The target was a UspA domain-containing protein from Halobacteria.

Target sequence: MTTHVLVPYDGSSAARAALEYACDRFSDDELTLLYVMEPMADYSRHRSFPGYRTEDQHSNERDKGEHVLESALETVPDDVSATTALAAGEPGDAIVRYADENAPSHVVIGSHGRDSVARYLLGSVAETVVRRSVVPVTVVRPTE

Starting binder sequence: GMRVVEDEPDYAIFRFPGRTFAEVDKNDPRIFTVWNGDSPSEPPIRAINITSASVKEMLDYLQ

In silico complex, binder last:
Amino acid sequence: MTTHVLVPYDGSSAARAALEYACDRFSDDELTLLYVMEPMADYSRHRSFPGYRTEDQHSNERDKGEHVLESALETVPDDVSATTALAAGEPGDAIVRYADENAPSHVVIGSHGRDSVARYLLGSVAETVVRRSVVPVTVVRPTE
Amino acid sequence: GMRVVEDEPDYAIFRFPGRTFAEVDKNDPRIFTVWNGDSPSEPPIRAINITSASVKEMLDYLQ
């Protein structure tokens, strides 16, 4: 019976710190590194009409996500079990939905994402996940 | 607001409205864990309710 720890990962310095912490603290568990393919909401607003296909919105994000997750796996120690997953949508919502569907026992998340403003102690994605999670959440702020 | 529930040499535990708790590692305050309910090892009673303001209160107390 493998314990499952969810590690949202977007390549940011906070996400890298969170993954490092998870590998150390939850080394006996299975980690799932989750990348969220964000919608092109601003771009899609100008193109919201019949015939617009959502797979076109995700092709670039899928490539980015696969690359980001591949790089992340290279940092995971050999004795730590890790898999990857992609989800789509608003990052906070997608992370909460993934957790609801896959029932991790714990979430480890960086305090800020790749687009966060540094003056806040908790970025909007992390705040959403913390506020809506039904499992314990560990938040990791980056060094420096 | 925030209440201090435990204040130990290595960690502190804070309580926030809605039976929400946060534990901060005093040796590495970059890291905190939040949960809802009586224990982090038990199913939560309701969703966790912590914001950036909550984080600031905890860090200010520890300084």
């Amino acid at each position: 019976m493998t314990t499952h720890v969810l590690v949202p990962y977007d390549g940011s310095s906070a996400a890298r710190a969170a993954l490092e912490y998870a590998c150390d603290r939850f080394s006996d568990d299975e980690l799932t590194l989750l990348y969220v393919m964000e919608p092109m909401a601003d771009y899609s607003r100008h193109r919201s009409f019949p015939g617009y296909r959502t797979e076109d919105q995700h092709s670039n994000e899928r490539d980015k996500g696969e690359h980001v997750l591949e790089s992340a796996l290279e940092t995971v120690p050999d004795d730590v079990s890790a898999t990857t997953a992609l989800a789509a949508g608003e990052p906070g919502d997608a992370i909460v939905r993934y957790a609801d569907e896959n029932a991790p026992s714990h979430v480890v998340i960086g305090s800020h994402g790749r687009d966060s403003v540094a003056r806040y102690l908790l970025g909007s994605v992390a705040e959403t996940v913390v506020r809506r999670s039904v499992v314990p959440v560990t938040v990791v702020r980056p060094t420096e | 607001g925030m209440r201090v529930v435990e204040d130990e040499p290595d960690y502190a535990i804070f309580r926030f409205p809605g039976r929400t708790f946060a534990e901060v590692d005093k040796n590495d305050p970059r890291i905190f864990t939040v949960w809802n309910g009586d224990s982090p090892s038990e199913p939560p009673i309701r969703a966790i309710n912590i914001t950036s303001a909550s984080v600031k209160e905890m860090l200010d107390y520890l300084q």

All structures and effects on binding below were computational judgments of a modelled interface, not measurements.

The first mutant combined Ile31Arg and Ile48Gln. Ile31, on the binder's fourth strand, lay against target Tyr21 and Val140, while Ile48, in a loop, rested on target Val130. Checked in silico, the pair looked like a wash, and the starting design remained the incumbent. Arg31 kept the same partners, probably through the hydrocarbon stem of its side chain, whereas Gln48 only grazed target Val130, Arg131 and Ser133. Binder Pro29 and Arg30 also lost some hydrogen bonding to target Arg141, at no apparent net cost.

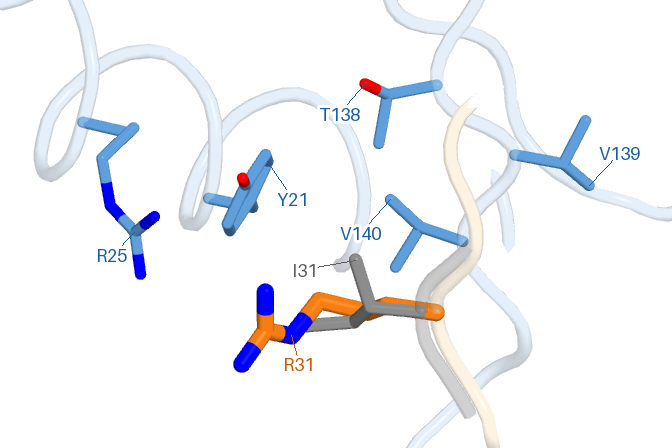
Ile31Arg, with the old side chain in gray, the new one in orange and target residues, including Tyr21 and Val140, in blue. In every panel, a dashed line is a polar contact in that particular model; only those that persist from model to model count as bonds in the text.

Pro29Leu changed a binder loop residue whose backbone hydrogen-bonded to target Arg141. Adding it was predicted to tighten binding, and this mutant became the incumbent. Leu29 made the same bond and gained no partner, so the contacts did not explain the improvement. Removing proline's ring may have let the loop settle more comfortably.

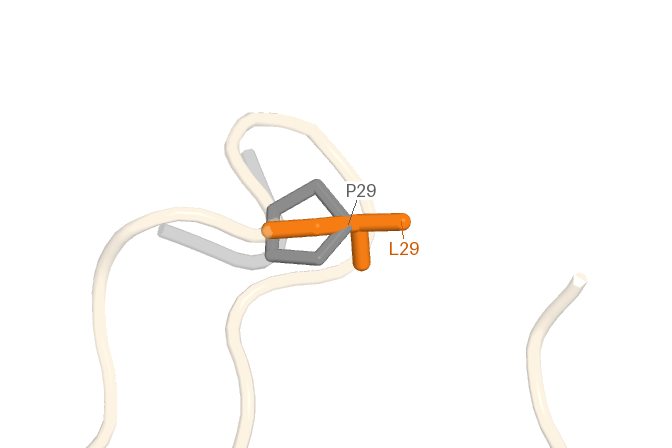
Pro29Leu, with no target residue near enough to be drawn.

Ile31Glu and Val34Tyr both fell on the fourth strand. Ile31 touched target Tyr21 and Val140; Val34 touched target Val130 and paired its backbone with that of target Val137. In this variant, predicted recognition of the target was far poorer. The binder could not be placed reliably. A negative charge beside hydrophobic residues or a bulky ring in valine's place could each have been responsible.

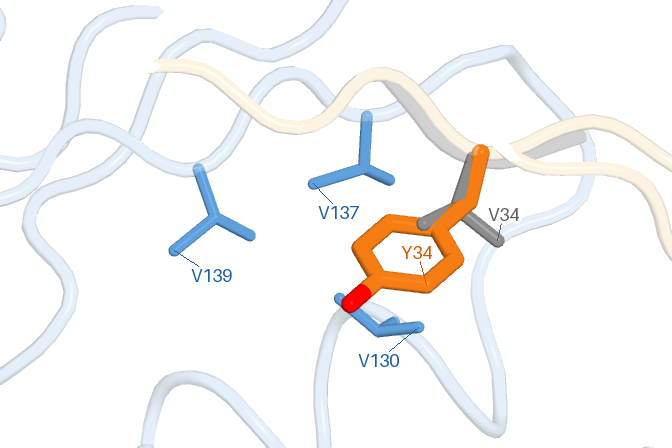
Val34Tyr beside target Val130, Val137 and Val139.

The next mutant carried Arg30Tyr and Val55Tyr. Arg30, in the loop before the fourth strand, hydrogen-bonded to the backbone of target Arg141 and leaned on that residue and Thr143. Val55, in the binder's helix, touched target Leu122. With both substitutions included, the binder was expected to fall far short of the incumbent. No dependable bound arrangement emerged, and lost arginine contacts could not be told apart from possible crowding at the helix.

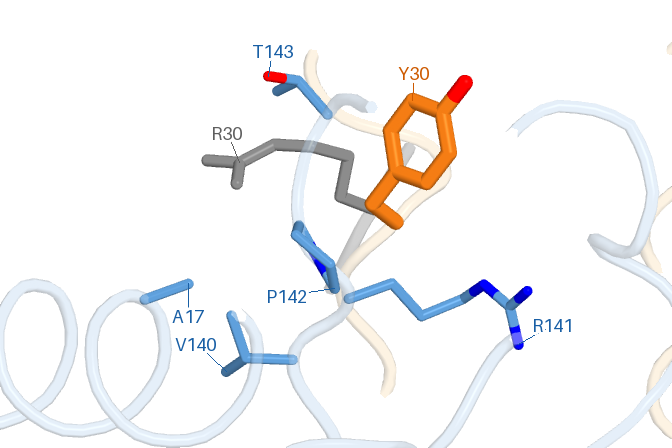
Arg30Tyr near target Ala17 and Val140 through Thr143.

Arg30Gln altered that same loop residue alone, beside target Arg141 and Thr143. On computational checking, it looked like a severe downgrade. The model gave no trustworthy placement. Glutamine is polar but shorter and uncharged, which suggested that arginine's reach or charge mattered here.

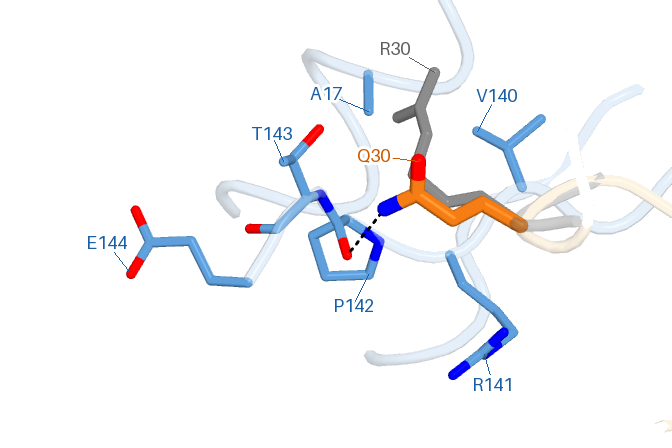
Arg30Gln near target Ala17 and Val140 through Glu144.

Ile31Val trimmed the strand residue lying on target Tyr21 and Val140. Introducing it was predicted to make little difference to binding, and it was not kept. Val31 reached the same partners, so isoleucine's extra carbon seemed dispensable.

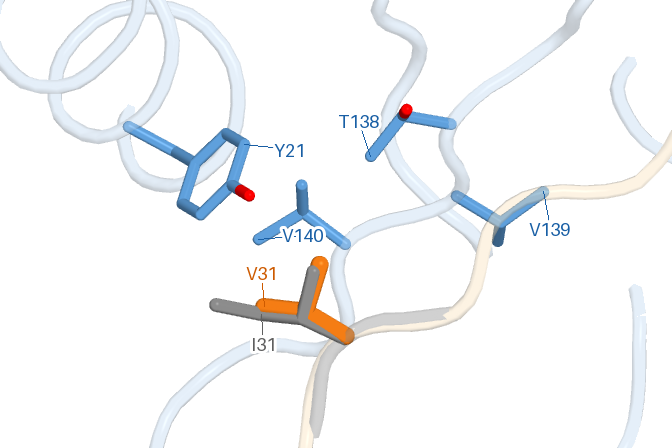
Ile31Val with target Tyr21 and Thr138 through Val140.

Ile50Val shortened a binder loop residue that, in the incumbent, only brushed target Leu122, Glu127 and Val130. Modelled recognition of the target was intact in this variant, and the incumbent stayed. Val50 sat more firmly on target Val130, suggesting that either branched hydrophobic side chain suited the spot.

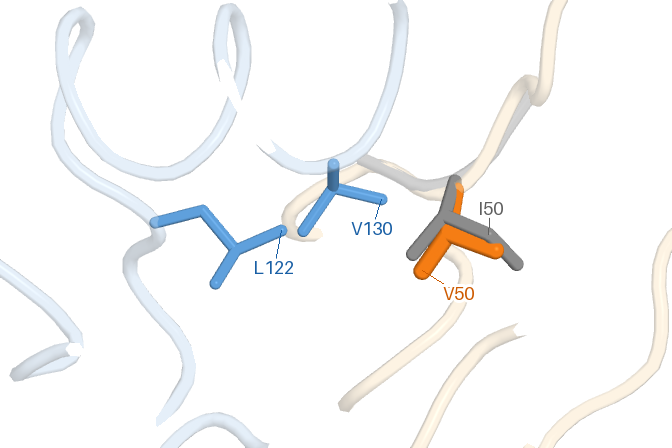
Ile50Val beside target Leu122 and Val130.

Trp35Ile came with Ser52Met. Trp35, on the fourth strand, lay against target Pro136. Ser52, in the helix, touched target Leu121 and hydrogen-bonded to the backbone of target Leu122. As long as both substitutions were present, the binder was predicted to underperform the incumbent badly. Its position became too uncertain to read contacts. Aromatic rings sit well on proline, and methionine lacks serine's hydroxyl, so either change might have done the damage.

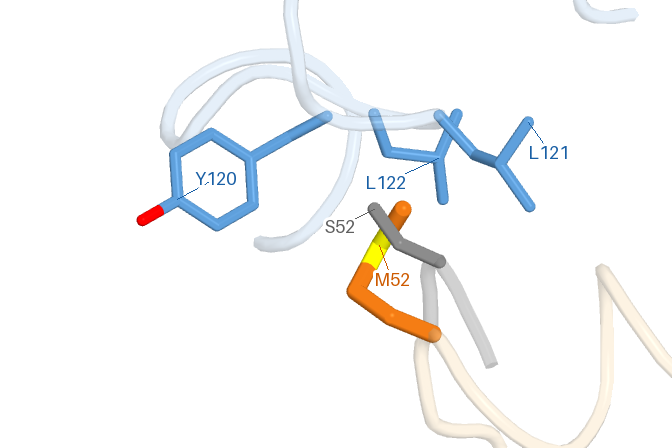
Ser52Met beside target Tyr120, Leu121 and Leu122.

Arg30Met put a long, nonpolar side chain in place of the arginine that met target Arg141 and Thr143. In silico, it looked like a major step down. No credible docking was found. Methionine can mimic arginine's stem but not its charged, hydrogen-bond-donating tip, which pointed to that tip as the likely requirement.

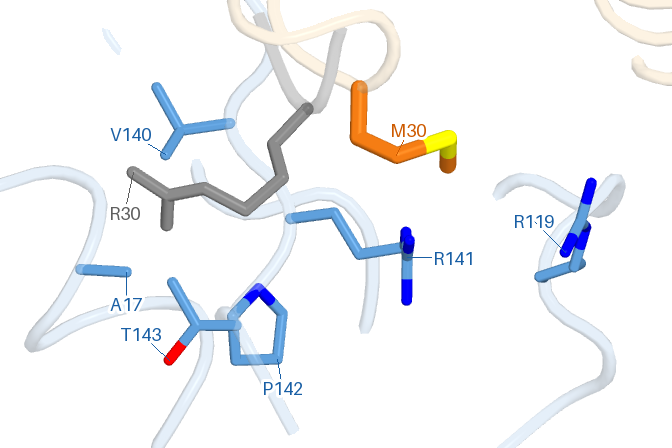
Arg30Met among target residues including Arg119, Arg141 and Thr143.

Leu59Gln changed a helix residue that made only glancing contact with target Arg141 in the incumbent. Adding it was expected to weaken binding. Gln59 settled against target Leu121, but binder Ser52 stopped resting on that leucine, and binder Leu29 lost its backbone bond to target Arg141. The polar replacement may have shifted how the helix sat.

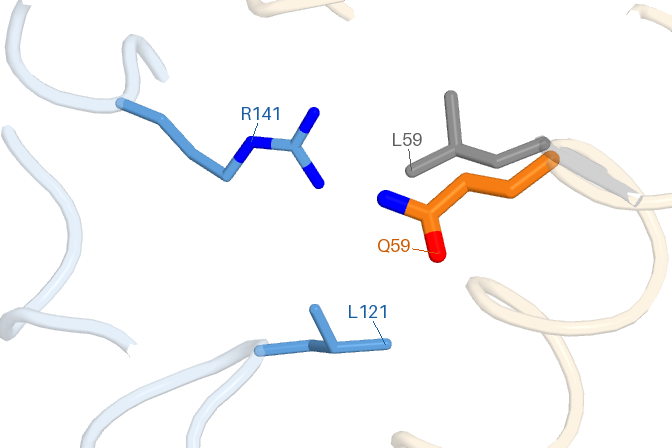
Leu59Gln with target Leu121 and Arg141.

Lys56Asp reversed the charge of a helix residue with no lasting target contact. In this variant, computed recognition was poorer. Asp56 merely skimmed target Tyr120, which did little to explain the result. Aspartate's low tendency to form helices was one possible cause.

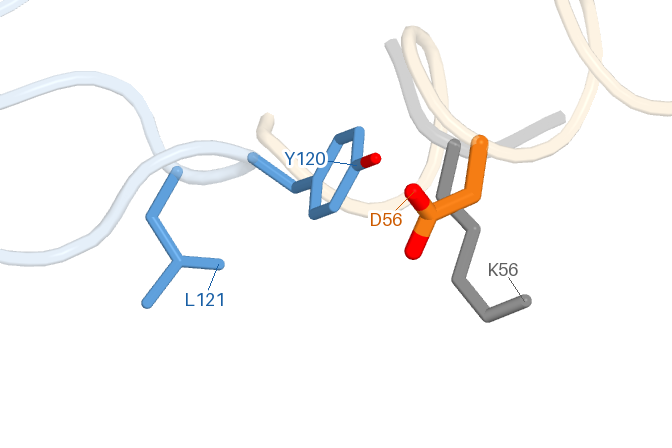
Lys56Asp near target Tyr120 and Leu121.

Thr33Met replaced a fourth-strand residue that both touched and hydrogen-bonded to target Thr138. With it included, the binder was predicted to trail the incumbent by a wide margin. The complex could not be modelled with confidence. Threonine's hydroxyl and compact, strand-favoring shape probably suited this site, and methionine offers neither.

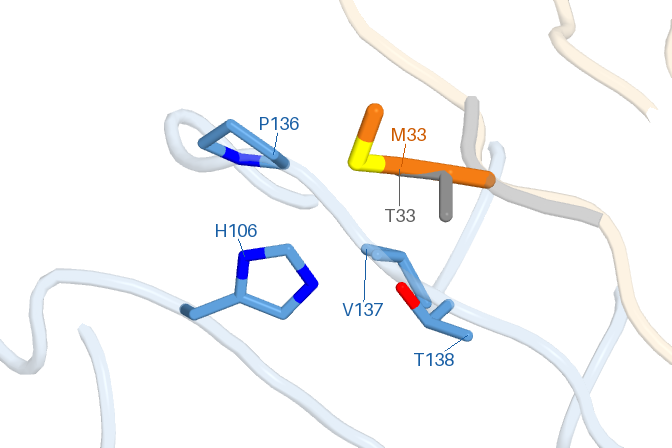
Thr33Met near target His106 and Pro136 through Thr138.

Arg30Tyr was then paired with Val55Trp, replacing the loop arginine beside target Arg141 and Thr143 and the helix valine on target Leu122. Checked computationally, the pair looked like a steep downgrade. The binder found no convincing position. Losing Arg30 had been enough to do this in single mutants, so the result said little about Trp55.

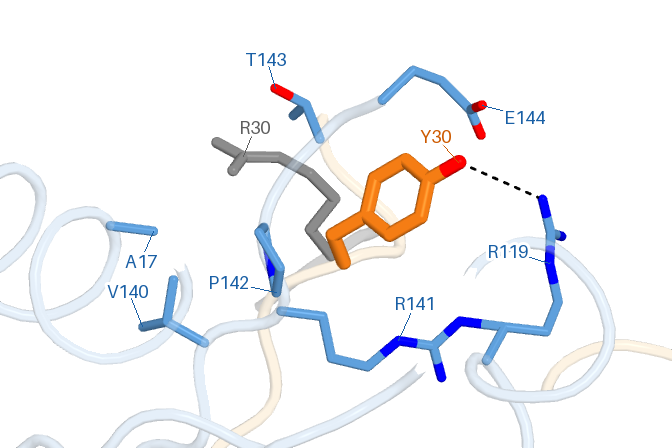
Arg30Tyr near target Ala17, Arg119 and Val140 through Glu144.

Phe32Tyr added a hydroxyl to the strand residue that lay on target Val139 and paired with its backbone. The addition was predicted to loosen binding. Tyr32 kept those interactions, but binder Ile48 came away from target Arg131, and binder Ser52 from target Leu121. The hydroxyl may have fitted poorly in hydrophobic surroundings and nudged neighboring segments.

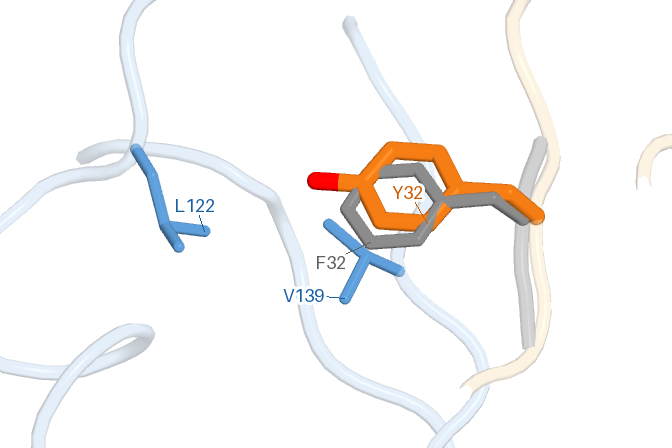
Phe32Tyr beside target Leu122 and Val139.

Ser52Ile changed the helix serine that touched target Leu121 and bonded to the backbone of target Leu122. The variant was predicted to recognize the target less well. Ile52 made only faint contact with target Leu122, and the hydrogen bond was gone. A need for a small hydrogen-bond donor would fit both this and the earlier mutant containing Ser52Met.

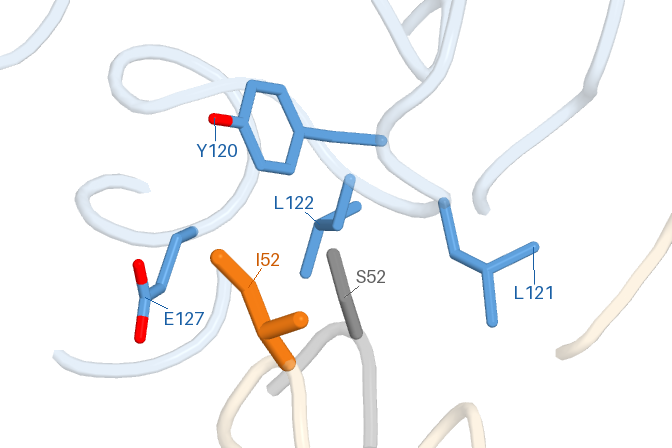
Ser52Ile with target Tyr120, Leu121, Leu122 and Glu127.

Ser39Asp and Ile45Gly altered binder loop residues that had no persistent contact with the target. With both in place, the binder was expected to outbind the incumbent, and they were carried forward alongside Pro29Leu. Neither new residue engaged the target steadily, but binder Thr51 now met target Glu127, while binder Ile48 left target Arg131. The loop may have rearranged, though neither substitution could be credited alone.

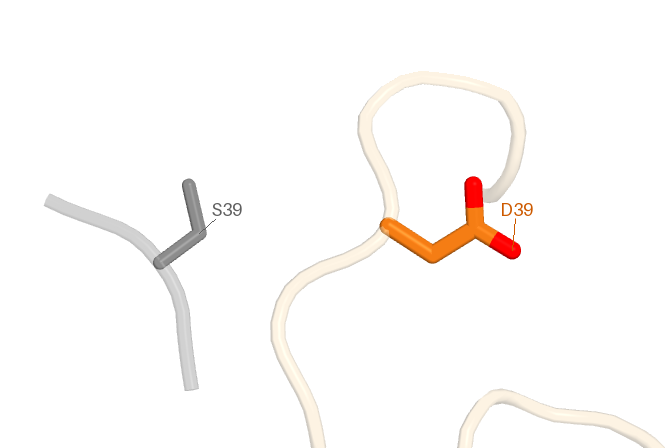
Ser39Asp, with the old binder laid onto the new pose and no target residue close enough to draw.

Phe32Met replaced the strand's phenylalanine, which now touched target Leu122 and Val139 and paired with the latter's backbone. Checked in silico, it looked like an upgrade, and the mutant became the incumbent. Met32 kept the packing and backbone bond with target Val139, but neither it nor binder Val55 still rested on target Leu122. The contacts did not account for the gain. A flexible nonpolar chain may have fitted more easily than the ring of phenylalanine or tyrosine.

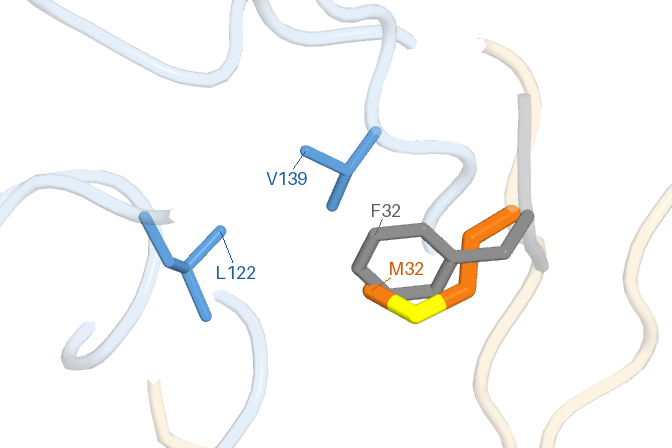
Phe32Met beside target Leu122 and Val139.

The best design overall carried Pro29Leu, Phe32Met, Ser39Asp and Ile45Gly. It was predicted to bind far better than the starting design, with a confidently modelled interface.

Final binder sequence: GMRVVEDEPDYAIFRFPGRTFAEVDKNDLRIMTVWNGDDPSEPPGRAINITSASVKEMLDYLQ

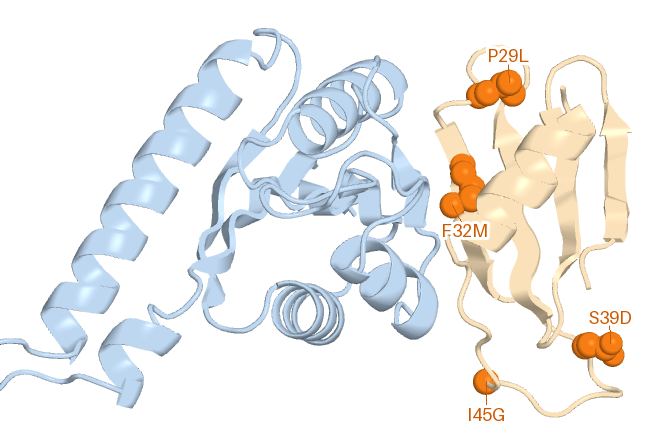
The whole final complex, with the target in pale blue, the binder in pale orange and side chains that differ from the start as orange spheres.

The predictions favored a binder whose fourth strand and preceding loop paired backbone to backbone with target Val137, Val139 and Arg141. Along that stretch, they preferred arginine at binder position 30, methionine over an aromatic ring at 32, and threonine at 33 facing target Thr138. Position 31 was more forgiving, accepting isoleucine, valine or, in a double mutant, arginine against target Tyr21 and Val140. Binder Val34 and Trp35 supplied hydrophobic contact with target Val130 and Pro136, although neither was varied alone.

Beyond the strand, the predictions favored a branched hydrophobic residue at binder position 50 against target Val130, and serine at 52 to bond with the backbone of target Leu121 and Leu122, with binder Val55 covering that Leu121. They also rewarded loop changes whose side chains made no new contact: leucine at 29, and aspartate at 39 together with glycine at 45. They argued against replacing binder Arg30, putting larger nonpolar residues in place of the hydroxyl-bearing Thr33 or Ser52, and introducing tyrosine at 32, aspartate at 56 or glutamine at 59.